# Side-chain replacements in a minibinder against a bacterial SH3 domain-containing protein

The target was a bacterial SH3 domain-containing protein: MLKKLLLLGLLSFSSLVTVLANEYPTQTRCVLSERAQLYLAPSDKGMAWPTPRYTPLRHVDTNADWHLVEDFEGDRFWVHNQYVTDNGFLICGVLKTMVTAYSGPGPDHELVGTLPALMGLRIVEYTSGWIHGVSSDDREVWVPEATVKIF

The starting binder was: GINMEEAKEQLAELFEFFKEDIEEVNEEFKDTVFDIMEEGGATAISLEEILAAADSYVAKLQRVLKKNMRRIYDIIQDWMEGEREASGEEDE

The predicted pose of the binder on its target:
Amino acid sequence: MLKKLLLLGLLSFSSLVTVLANEYPTQTRCVLSERAQLYLAPSDKGMAWPTPRYTPLRHVDTNADWHLVEDFEGDRFWVHNQYVTDNGFLICGVLKTMVTAYSGPGPDHELVGTLPALMGLRIVEYTSGWIHGVSSDDREVWVPEATVKIF
Amino acid sequence: GINMEEAKEQLAELFEFFKEDIEEVNEEFKDTVFDIMEEGGATAISLEEILAAADSYVAKLQRVLKKNMRRIYDIIQDWMEGEREASGEEDE
């Protein structure tokens, strides 16, 4: 108890410890599983919030098998590490709005369909103001760059 | 930490924001559905768009609930810490 409180106090007040905590790279993790759920505490007890595959989550801290993560709006939750990636090979984003998706970069391409807001998207490439990605429901899509939040 | 009266004041303010958030999501959904109906008519494309709008609505409501539950939890934790401090449960 005392050692844990002391460490927390050092992170909050020490300029050296604060520098390490504040300057440590925040790493984005992608939700990999459609079963991923967000919790208010580092346990699977209590209220659970499903989060779509490919939702981007910023890593904040780790407690055993649980990551404290920050969503794109800055709110913090716990997720079990088995449901998110821990490497930087995947780039993920979230749709800011409902959007029409196409099979290529632009509305001259075949219509894929309409994607809902807050759907996760794995980013494959960017070209000419369009993002090429894979949606959380496994559709290969092109959407306007401005409709995607990446972090 | 905070005492019970401080926690109740913070929760009361939060519940008002919570109500406003839900009303905003409801209004946006209604407006979206009406716009699709007016612009697209009674077509299969309009139905697909309305179903996507409904998915957006559910997702936005879940986000509002999740966000507000985080905030409620934090206020309650702050109150519990305040009660522990007031009862003299310090360095033991």
């Amino acid at each position: 108890m005392l050692k844990k409180l002391l460490l927390l106090g050092l992170l909050s007040f020490s300029s050296l410890v604060t520098v390490l905590a504040n300057e440590y790279p925040t790493q984005t993790r992608c939700v990999l599983s459609e079963r991923a759920q967000l919790y208010l505490a580092p346990s699977d007890k209590g209220m659970a919030w499903p989060t779509p595959r490919y939702t981007p989550l910023r890593h904040v801290d780790t407690n055993a098998d649980w990551h404290l993560v920050e969503d794109f709006e800055g709110d913090r939750f716990w997720v079990h590490n088995q449901y998110v990636t821990d490497n930087g090979f995947l780039i993920c984003g979230v749709l800011k709005t409902m959007v029409t998706a196409y099979s290529g970069p632009g509305p001259d391409h075949e219509l894929v369909g309409t994607l809902p807001a807050l759907m996760g998207l794995r980013i494959v490439e960017y070209t000419s103001g369009w993002i090429h990605g894979v949606s959380s429901d496994d559709r290969e899509v092109w959407v306007p760059e401005a409709t995607v939040k990446i972090f | 930490g905070i005492n019970m009266e401080e926690a109740k004041e913070q929760l009361a303010e939060l519940f008002e924001f919570f109500k406003e958030d839900i009303e905003e999501v409801n209004e946006e959904f209604k407006d979206t559905v009406f716009d699709i109906m007016e612009e697209g008519g009674a077509t299969a494309i309009s139905l697909e768009e309305i179903l996507a709008a409904a998915d957006s609505y559910v997702a936005k409501l879940q986000r509002v609930l999740k966000k507000n539950m985080r905030r409620i939890y934090d206020i309650i934790q702050d109150w519990m810490e305040g009660e522990r401090e007031a009862s003299g449960e310090e360095d033991e």

All structures and binding outcomes here were computed, and none was tested by experiment.

Round 1. Think of p.Arg63Lys with p.Met69Ile as a predicted downgrade to binding. On the binder's second helix, Lys63 kept arginine's salt bridge to target Glu73 and its packing against Leu118, but no longer reached Phe72. Ile69 met target Met47 and Trp49 as methionine had, while binder Lys66 lost touch with target Leu38. Thinner hydrophobic packing may have been the cost, though neither replacement was tested alone. The starting binder remained the parent sequence.

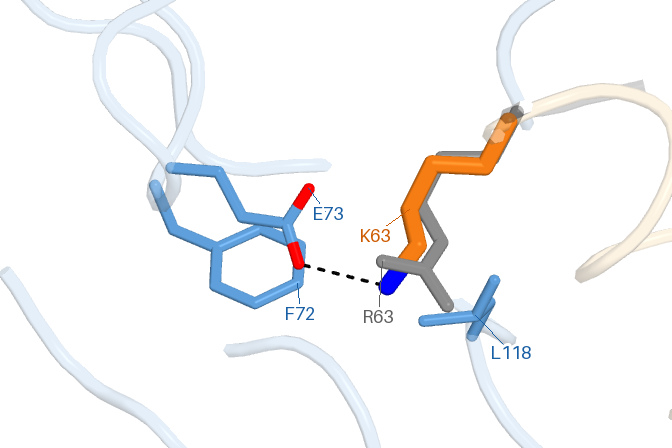
The p.Arg63Lys site, with the old side chain in gray, the new one in orange, and target Phe72, Glu73 and Leu118 in blue. These views use one predicted model apiece and draw its polar contacts as dashes; the text goes by what most predictions agree on, which may be fewer bonds.

Round 2. In the presence of p.Ala59Leu and p.Arg63His, predicted binding appeared enhanced. Ala59 had touched only target Leu118, whereas the larger leucine also reached Pro116. His63 kept the packing against target Phe72, Glu73 and Leu118, exchanging the Glu73 salt bridge for a hydrogen bond. Binder Lys67 now paired with that glutamate and touched target Asp75, and binder Ser56 gained contact with target Pro116. Fuller coverage of nonpolar surface probably helped, but the credit could not be divided. Both replacements were carried forward.

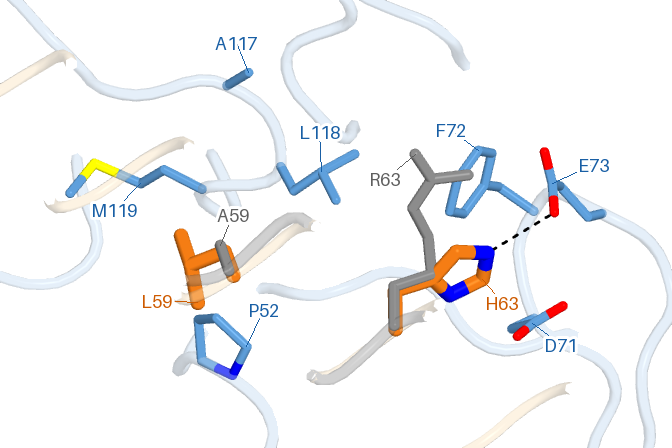
The p.Arg63His and p.Ala59Leu sites among target residues including Phe72, Glu73, Ala117 and Leu118.

Round 3. The variant with p.Glu48Phe and p.Tyr73Arg was predicted to associate far less readily than the parent sequence, which was retained. At opposite ends of the binding stretch of the second helix, Glu48 had grazed target Val112, Gly113 and Thr114, and Tyr73 had rested against target Leu40. The variant could not be placed reliably on the target, so its contacts were unknown. A charge beside nonpolar Leu40 or a bulky ring near Thr114 could each have been responsible.

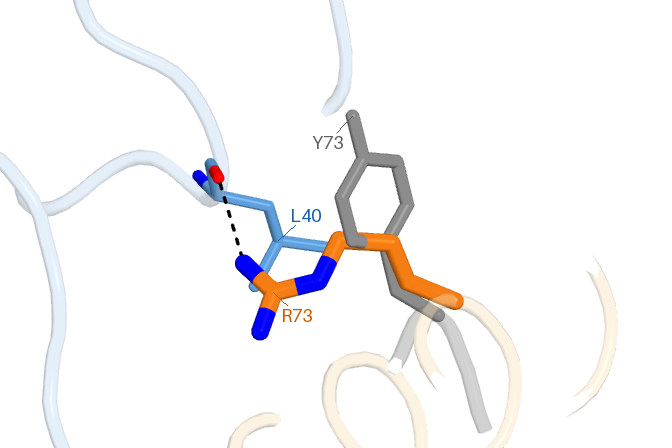
The p.Tyr73Arg site beside target Leu40.

Round 4. The pair p.Glu48Thr and p.Lys60Trp amounted to a large downgrade in predicted binding and was dropped. Glu48 had lain at the fringe of the interface near target Thr114, and Lys60 had leaned on target Leu118. No dependable model of the new complex emerged. Threonine, branched at its beta carbon, tends to suit helices poorly, and tryptophan needs much more room than lysine, but either explanation remained conjecture.

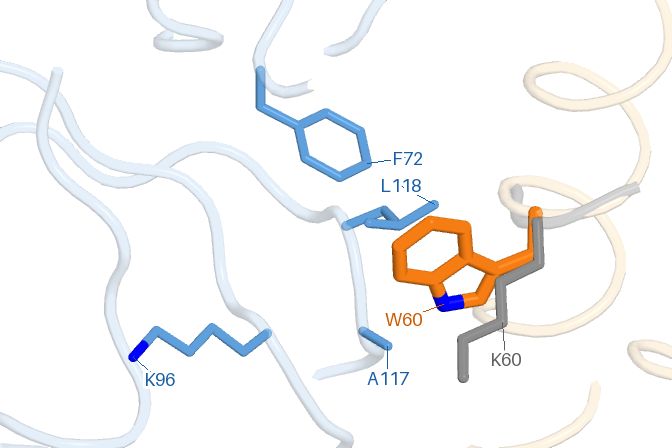
The p.Lys60Trp variant laid onto the parent's pose, with target Phe72, Lys96, Ala117 and Leu118.

Round 5. With p.His63Asn and p.Tyr73Leu present, modelled binding appeared diminished, and neither was kept. Asn63 still formed a hydrogen bond to target Glu73 and touched Phe72, but lacked histidine's packing against Glu73 and Leu118. Leu73 preserved the contact with target Leu40, while binder Lys67 lost target Asp75. This suggested that a hydrogen bond could not stand in for broad packing at binder position 63, although the leucine may have contributed to the decline.

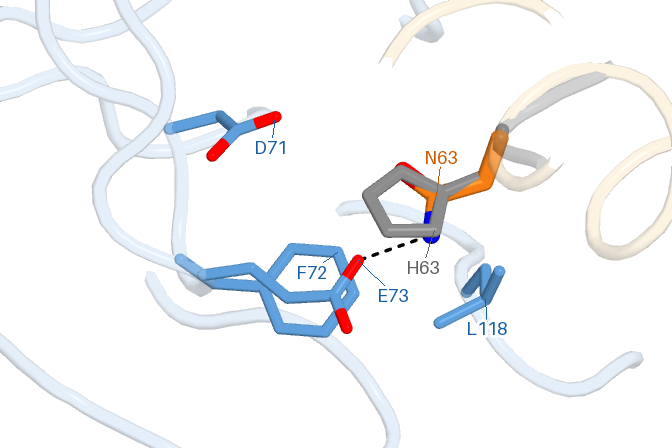
The p.His63Asn site with target Asp71, Phe72, Glu73 and Leu118.

Round 6. A binder carrying p.Glu49Asp and p.Leu65Lys was expected to associate much less readily than the parent sequence and was set aside. Glu49 had only brushed target Met98 and Thr114, whereas Leu65 had packed against target Trp49. The variant had no trustworthy bound arrangement to inspect. Putting a charge in place of the tryptophan's hydrophobic partner was a plausible cause, but the shorter acid at binder position 49 could not be excluded.

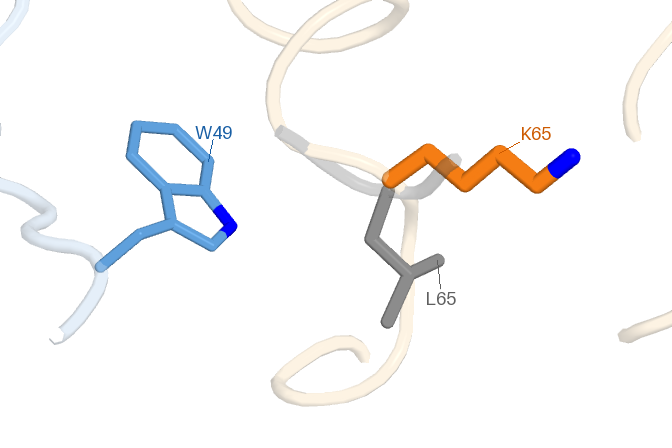
The p.Leu65Lys site next to target Trp49.

Round 7. Think of p.His63Ile, made alone, as a severe downgrade to predicted binding. Histidine had lain against target Phe72, Glu73 and Leu118 while hydrogen bonding to the glutamate, and with isoleucine the binder's placement became uncertain. Hydrophobic character alone seemed insufficient for this partly charged patch, perhaps because a beta-branched aliphatic side chain offered neither the shape nor a polar group to match it. The parent sequence kept His63.

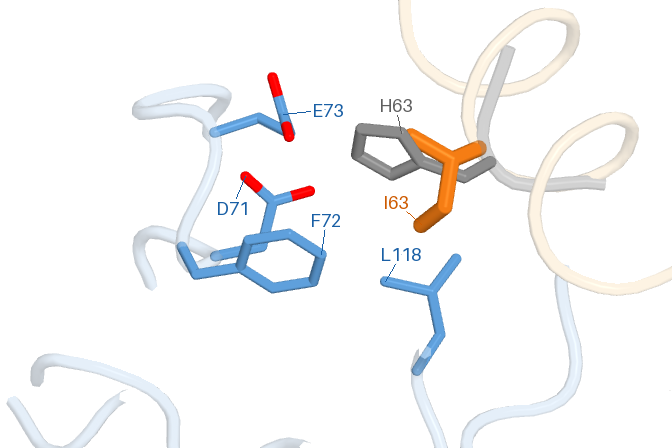
The p.His63Ile site with target Asp71, Phe72, Glu73 and Leu118.

Round 8. In the presence of p.Lys60Ile, computed binding appeared weaker, so lysine stayed. Both side chains packed against target Leu118, which lysine can do through the methylene groups below its charged tip. The only contact lost was elsewhere, between binder Lys67 and target Asp75, and the contacts did not clearly explain the decline.

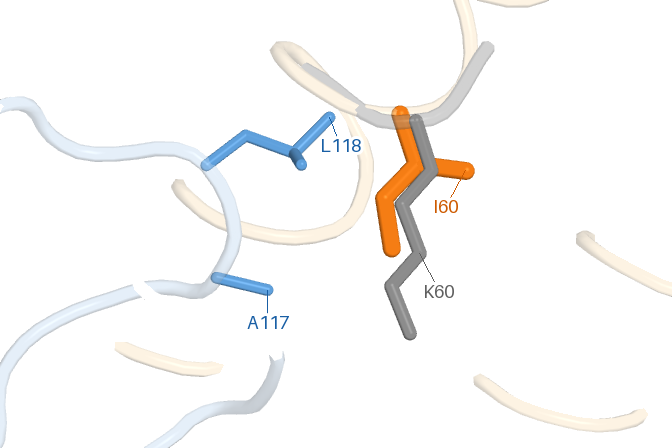
The p.Lys60Ile site beside target Ala117 and Leu118.

Round 9. The p.Ser56Leu variant was predicted to associate far less readily than the parent sequence and was discarded. Ser56 had nestled against target loop residues Pro116 and Ala117, forming a hydrogen bond to the Ala117 backbone. Leucine yielded no credible bound structure. Its side chain could not make that bond and was probably too large for so close an approach between helix and loop.

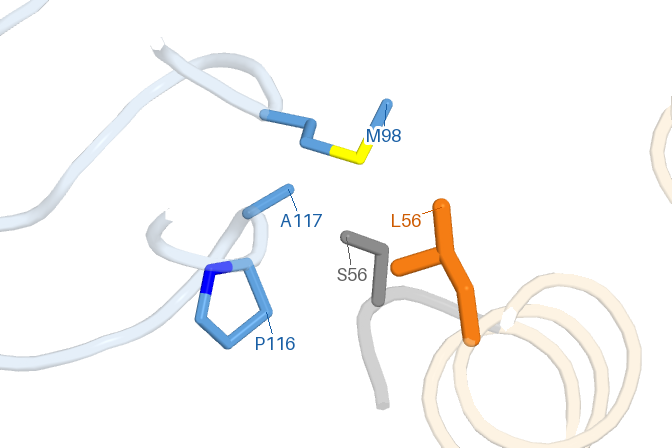
The p.Ser56Leu site with target Met98, Pro116 and Ala117.

Round 10. The replacement p.Gln62Phe was neutral for predicted binding and was not adopted. Glutamine had skimmed target Trp49 and Pro50, and phenylalanine did no more than that. Aromatic rings often pack well against tryptophan and proline, but this one apparently sat too far out, or at an unsuitable angle, to benefit.

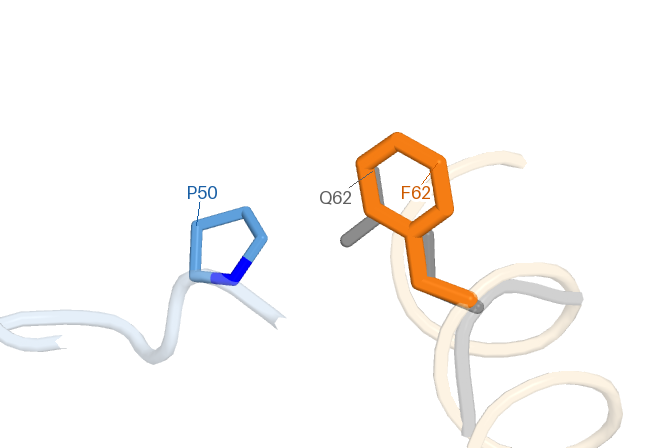
The p.Gln62Phe site near target Pro50.

Round 11. With p.Glu49Gln in place, predicted binding appeared enhanced, and the variant became the parent sequence. Both side chains made only glancing contact with target Met98 and Thr114, and binder Lys67 lost its packing against target Asp75, so the contacts did not account for the gain. One possibility was that a neutral amide of the same length was easier to accommodate at the rim of the interface than a charged carboxylate.

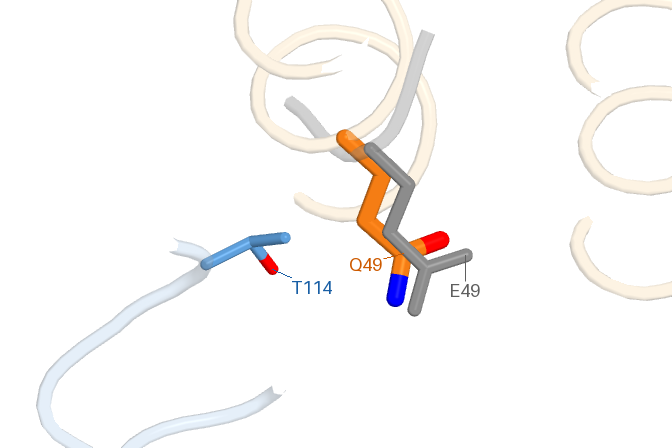
The p.Glu49Gln site near target Thr114.

Round 12. The variant combining p.Glu48Asp and p.Leu65His was computed to associate more readily than the parent sequence, and both replacements were carried forward. In the model of that parent, Glu48 had come to hydrogen bond with the backbone and side chain of target Thr114, while Leu65 only grazed target Trp49. Asp48 preserved the Thr114 bonds, and His65 both packed against Trp49 and hydrogen bonded to it. The visible gain was therefore at His65, although the shorter, less flexible aspartate might also have helped.

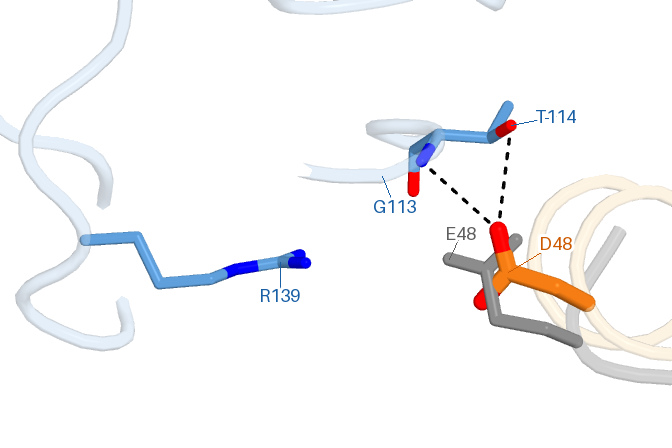
The p.Glu48Asp site with target Gly113, Thr114 and Arg139.

Round 13. Think of p.Lys60Tyr as a neutral replacement for predicted binding. Tyrosine kept lysine's contact with target Leu118 and added Ala117, while binder Ile45 picked up target Leu111. An aromatic ring could evidently fit here, but the added contacts brought no clear advantage, and the parent sequence retained Lys60.

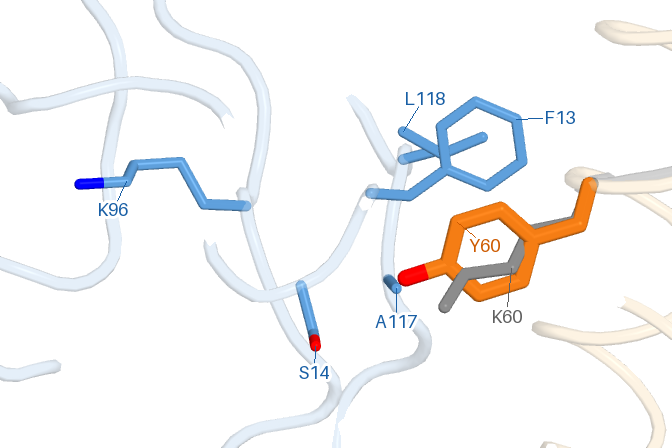
The p.Lys60Tyr site, with the parent binder laid onto the new pose, near target residues including Lys96, Ala117 and Leu118.

Round 14. In the presence of p.Ser56Val, modelled binding appeared greatly diminished, and serine was retained. Valine still touched target Pro116 but lost both the packing against Ala117 and the hydrogen bond to its backbone. The effect spread along the helix: binder Ala52 left target Met98 and Thr114, and binder Asp48 lost its bond to the Thr114 backbone. Together with round 9, this suggested that the small, polar serine let this whole stretch sit close to the target.

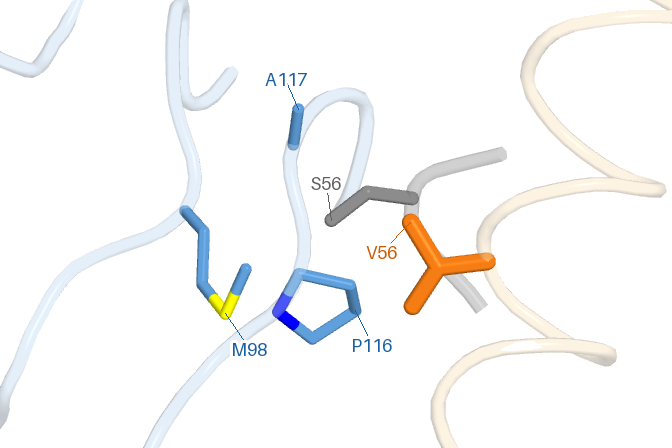
The p.Ser56Val site with target Met98, Pro116 and Ala117.

Round 15. The p.His65Asn variant was expected to associate far less readily than the parent sequence, which stood unchanged. His65 had supplied packing and a hydrogen bond to target Trp49, whereas asparagine left the binder without a reliable position on the target. Asparagine can form hydrogen bonds too, so its shorter reach and smaller packing surface were the likelier shortcomings.

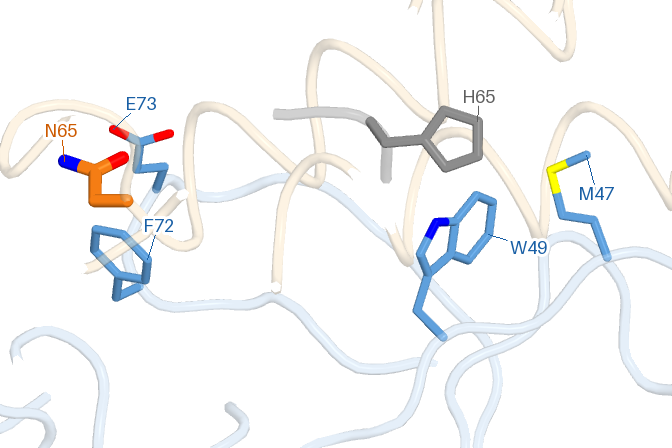
The p.His65Asn variant laid onto the parent's pose, with target Met47, Trp49, Phe72 and Glu73.

Round 16. Together, p.Gln49Asn and p.Ala52Leu were a downgrade to predicted binding and were not kept. Asn49 gave up glutamine's faint contact with target Met98 and Thr114, and Leu52 merely brushed those residues where alanine had packed against them. Binder Ala53 gained target Met98, but binder Asp48 lost its bond to the target Thr114 backbone. A larger side chain making less contact hinted that leucine had displaced the helix, though its effect was not isolated.

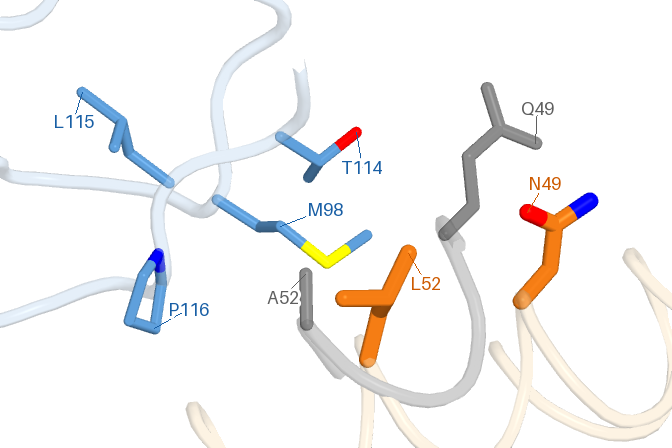
The p.Ala52Leu and p.Gln49Asn sites with target Met98, Thr114, Leu115 and Pro116.

Round 17. With p.His63Tyr present, predicted binding appeared essentially unaffected, and histidine stayed. Tyrosine kept the packing against target Phe72, Glu73 and Leu118 and added Asp71, but made no hydrogen bond to Glu73. Binder Leu59 traded target Pro116 for Pro52, and binder Lys67 traded its salt bridge with target Glu73 for contact with Asp75. The hydrogen bond thus seemed dispensable when a larger polar ring covered the patch.

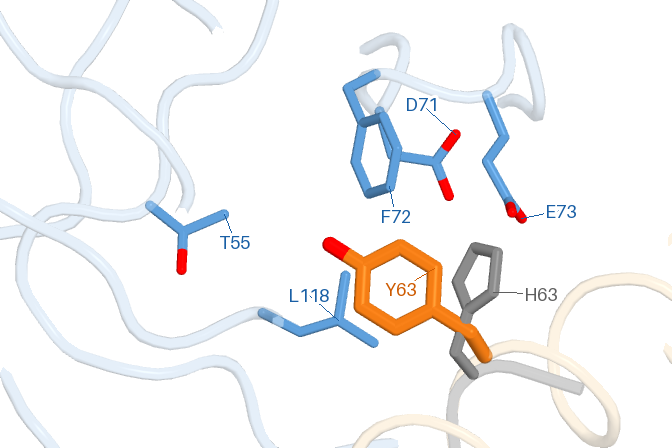
The p.His63Tyr site with target Thr55, Asp71, Phe72, Glu73 and Leu118.

Round 18. The variant with p.Met4Glu and p.His65Gln was predicted to associate about as readily as the parent sequence and was not adopted. Position 4, on the binder's first helix, made no persistent target contact with either side chain. Gln65 reproduced histidine's packing and hydrogen bond with target Trp49. Glutamine is one methylene longer than asparagine, which supported the inference that reach had been lacking in round 15.

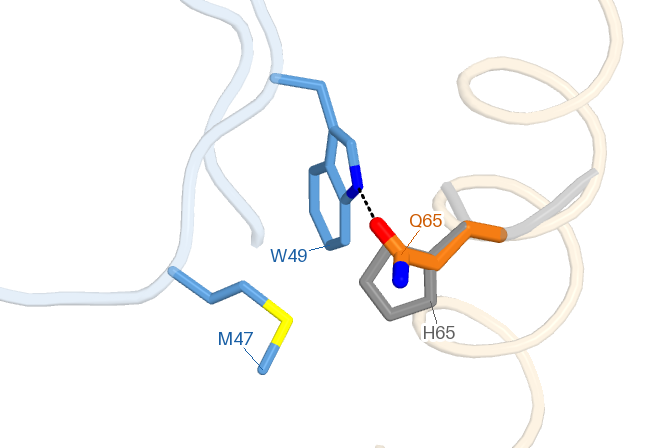
The p.His65Gln site beside target Met47 and Trp49.

The best design overall came from round 12 and carried p.Glu48Asp, p.Glu49Gln, p.Ala59Leu, p.Arg63His and p.Leu65His. Its interface was modelled with confidence, and its predicted binding was far better than that of the starting binder.

Its sequence was: GINMEEAKEQLAELFEFFKEDIEEVNEEFKDTVFDIMEEGGATAISLDQILAAADSYVLKLQHVHKKNMRRIYDIIQDWMEGEREASGEEDE

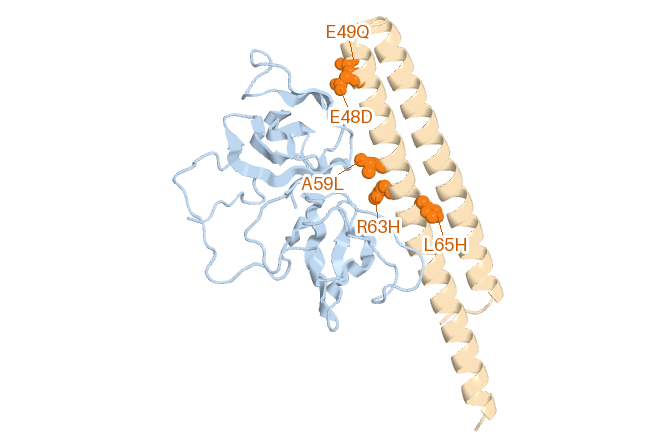
The whole final complex, with the target in pale blue, the binder in pale orange, and side chains that differ from the start as orange spheres.

Against this target, the predictions favored one long helix with small side chains where it came closest. Binder Ala52 fitted against target Met98 and Thr114, and binder Ser56 bonded to the backbone of target Ala117. Beside them, the preferred binder had an acid at position 48 to bond with target Thr114, and glutamine rather than glutamate at position 49.

In the middle of the helix, binder Asp55, Leu59 and Lys60 covered the nonpolar surface of target Pro116 and Leu118, with tyrosine tolerated in place of the lysine. Binder position 63 did best with a polar ring, histidine or tyrosine, over target Phe72, Glu73 and Leu118. Binder position 65 did best with histidine or glutamine, each able to pack against and hydrogen bond to target Trp49.

Farther along, binder Met69 and Tyr73 supplied packing against target Met47, Trp49 and Leu40. Binder Lys66, Lys67 and Arg71 formed salt bridges with target Asp71, Glu73 and Asp75, respectively, and binder Arg70 bonded to the backbones of target Leu40 and Arg76. These basic residues were never varied, so their value was inferred from contacts alone.

The predictions most clearly disfavored leucine or valine at binder position 56, isoleucine at 63 and asparagine at 65, with a smaller penalty for isoleucine at 60. Bulk at 52, tryptophan at 60, phenylalanine or threonine at 48, shorter side chains at 49 and positive charge at 65 or 73 also merited caution, though each fared poorly only in company with another replacement.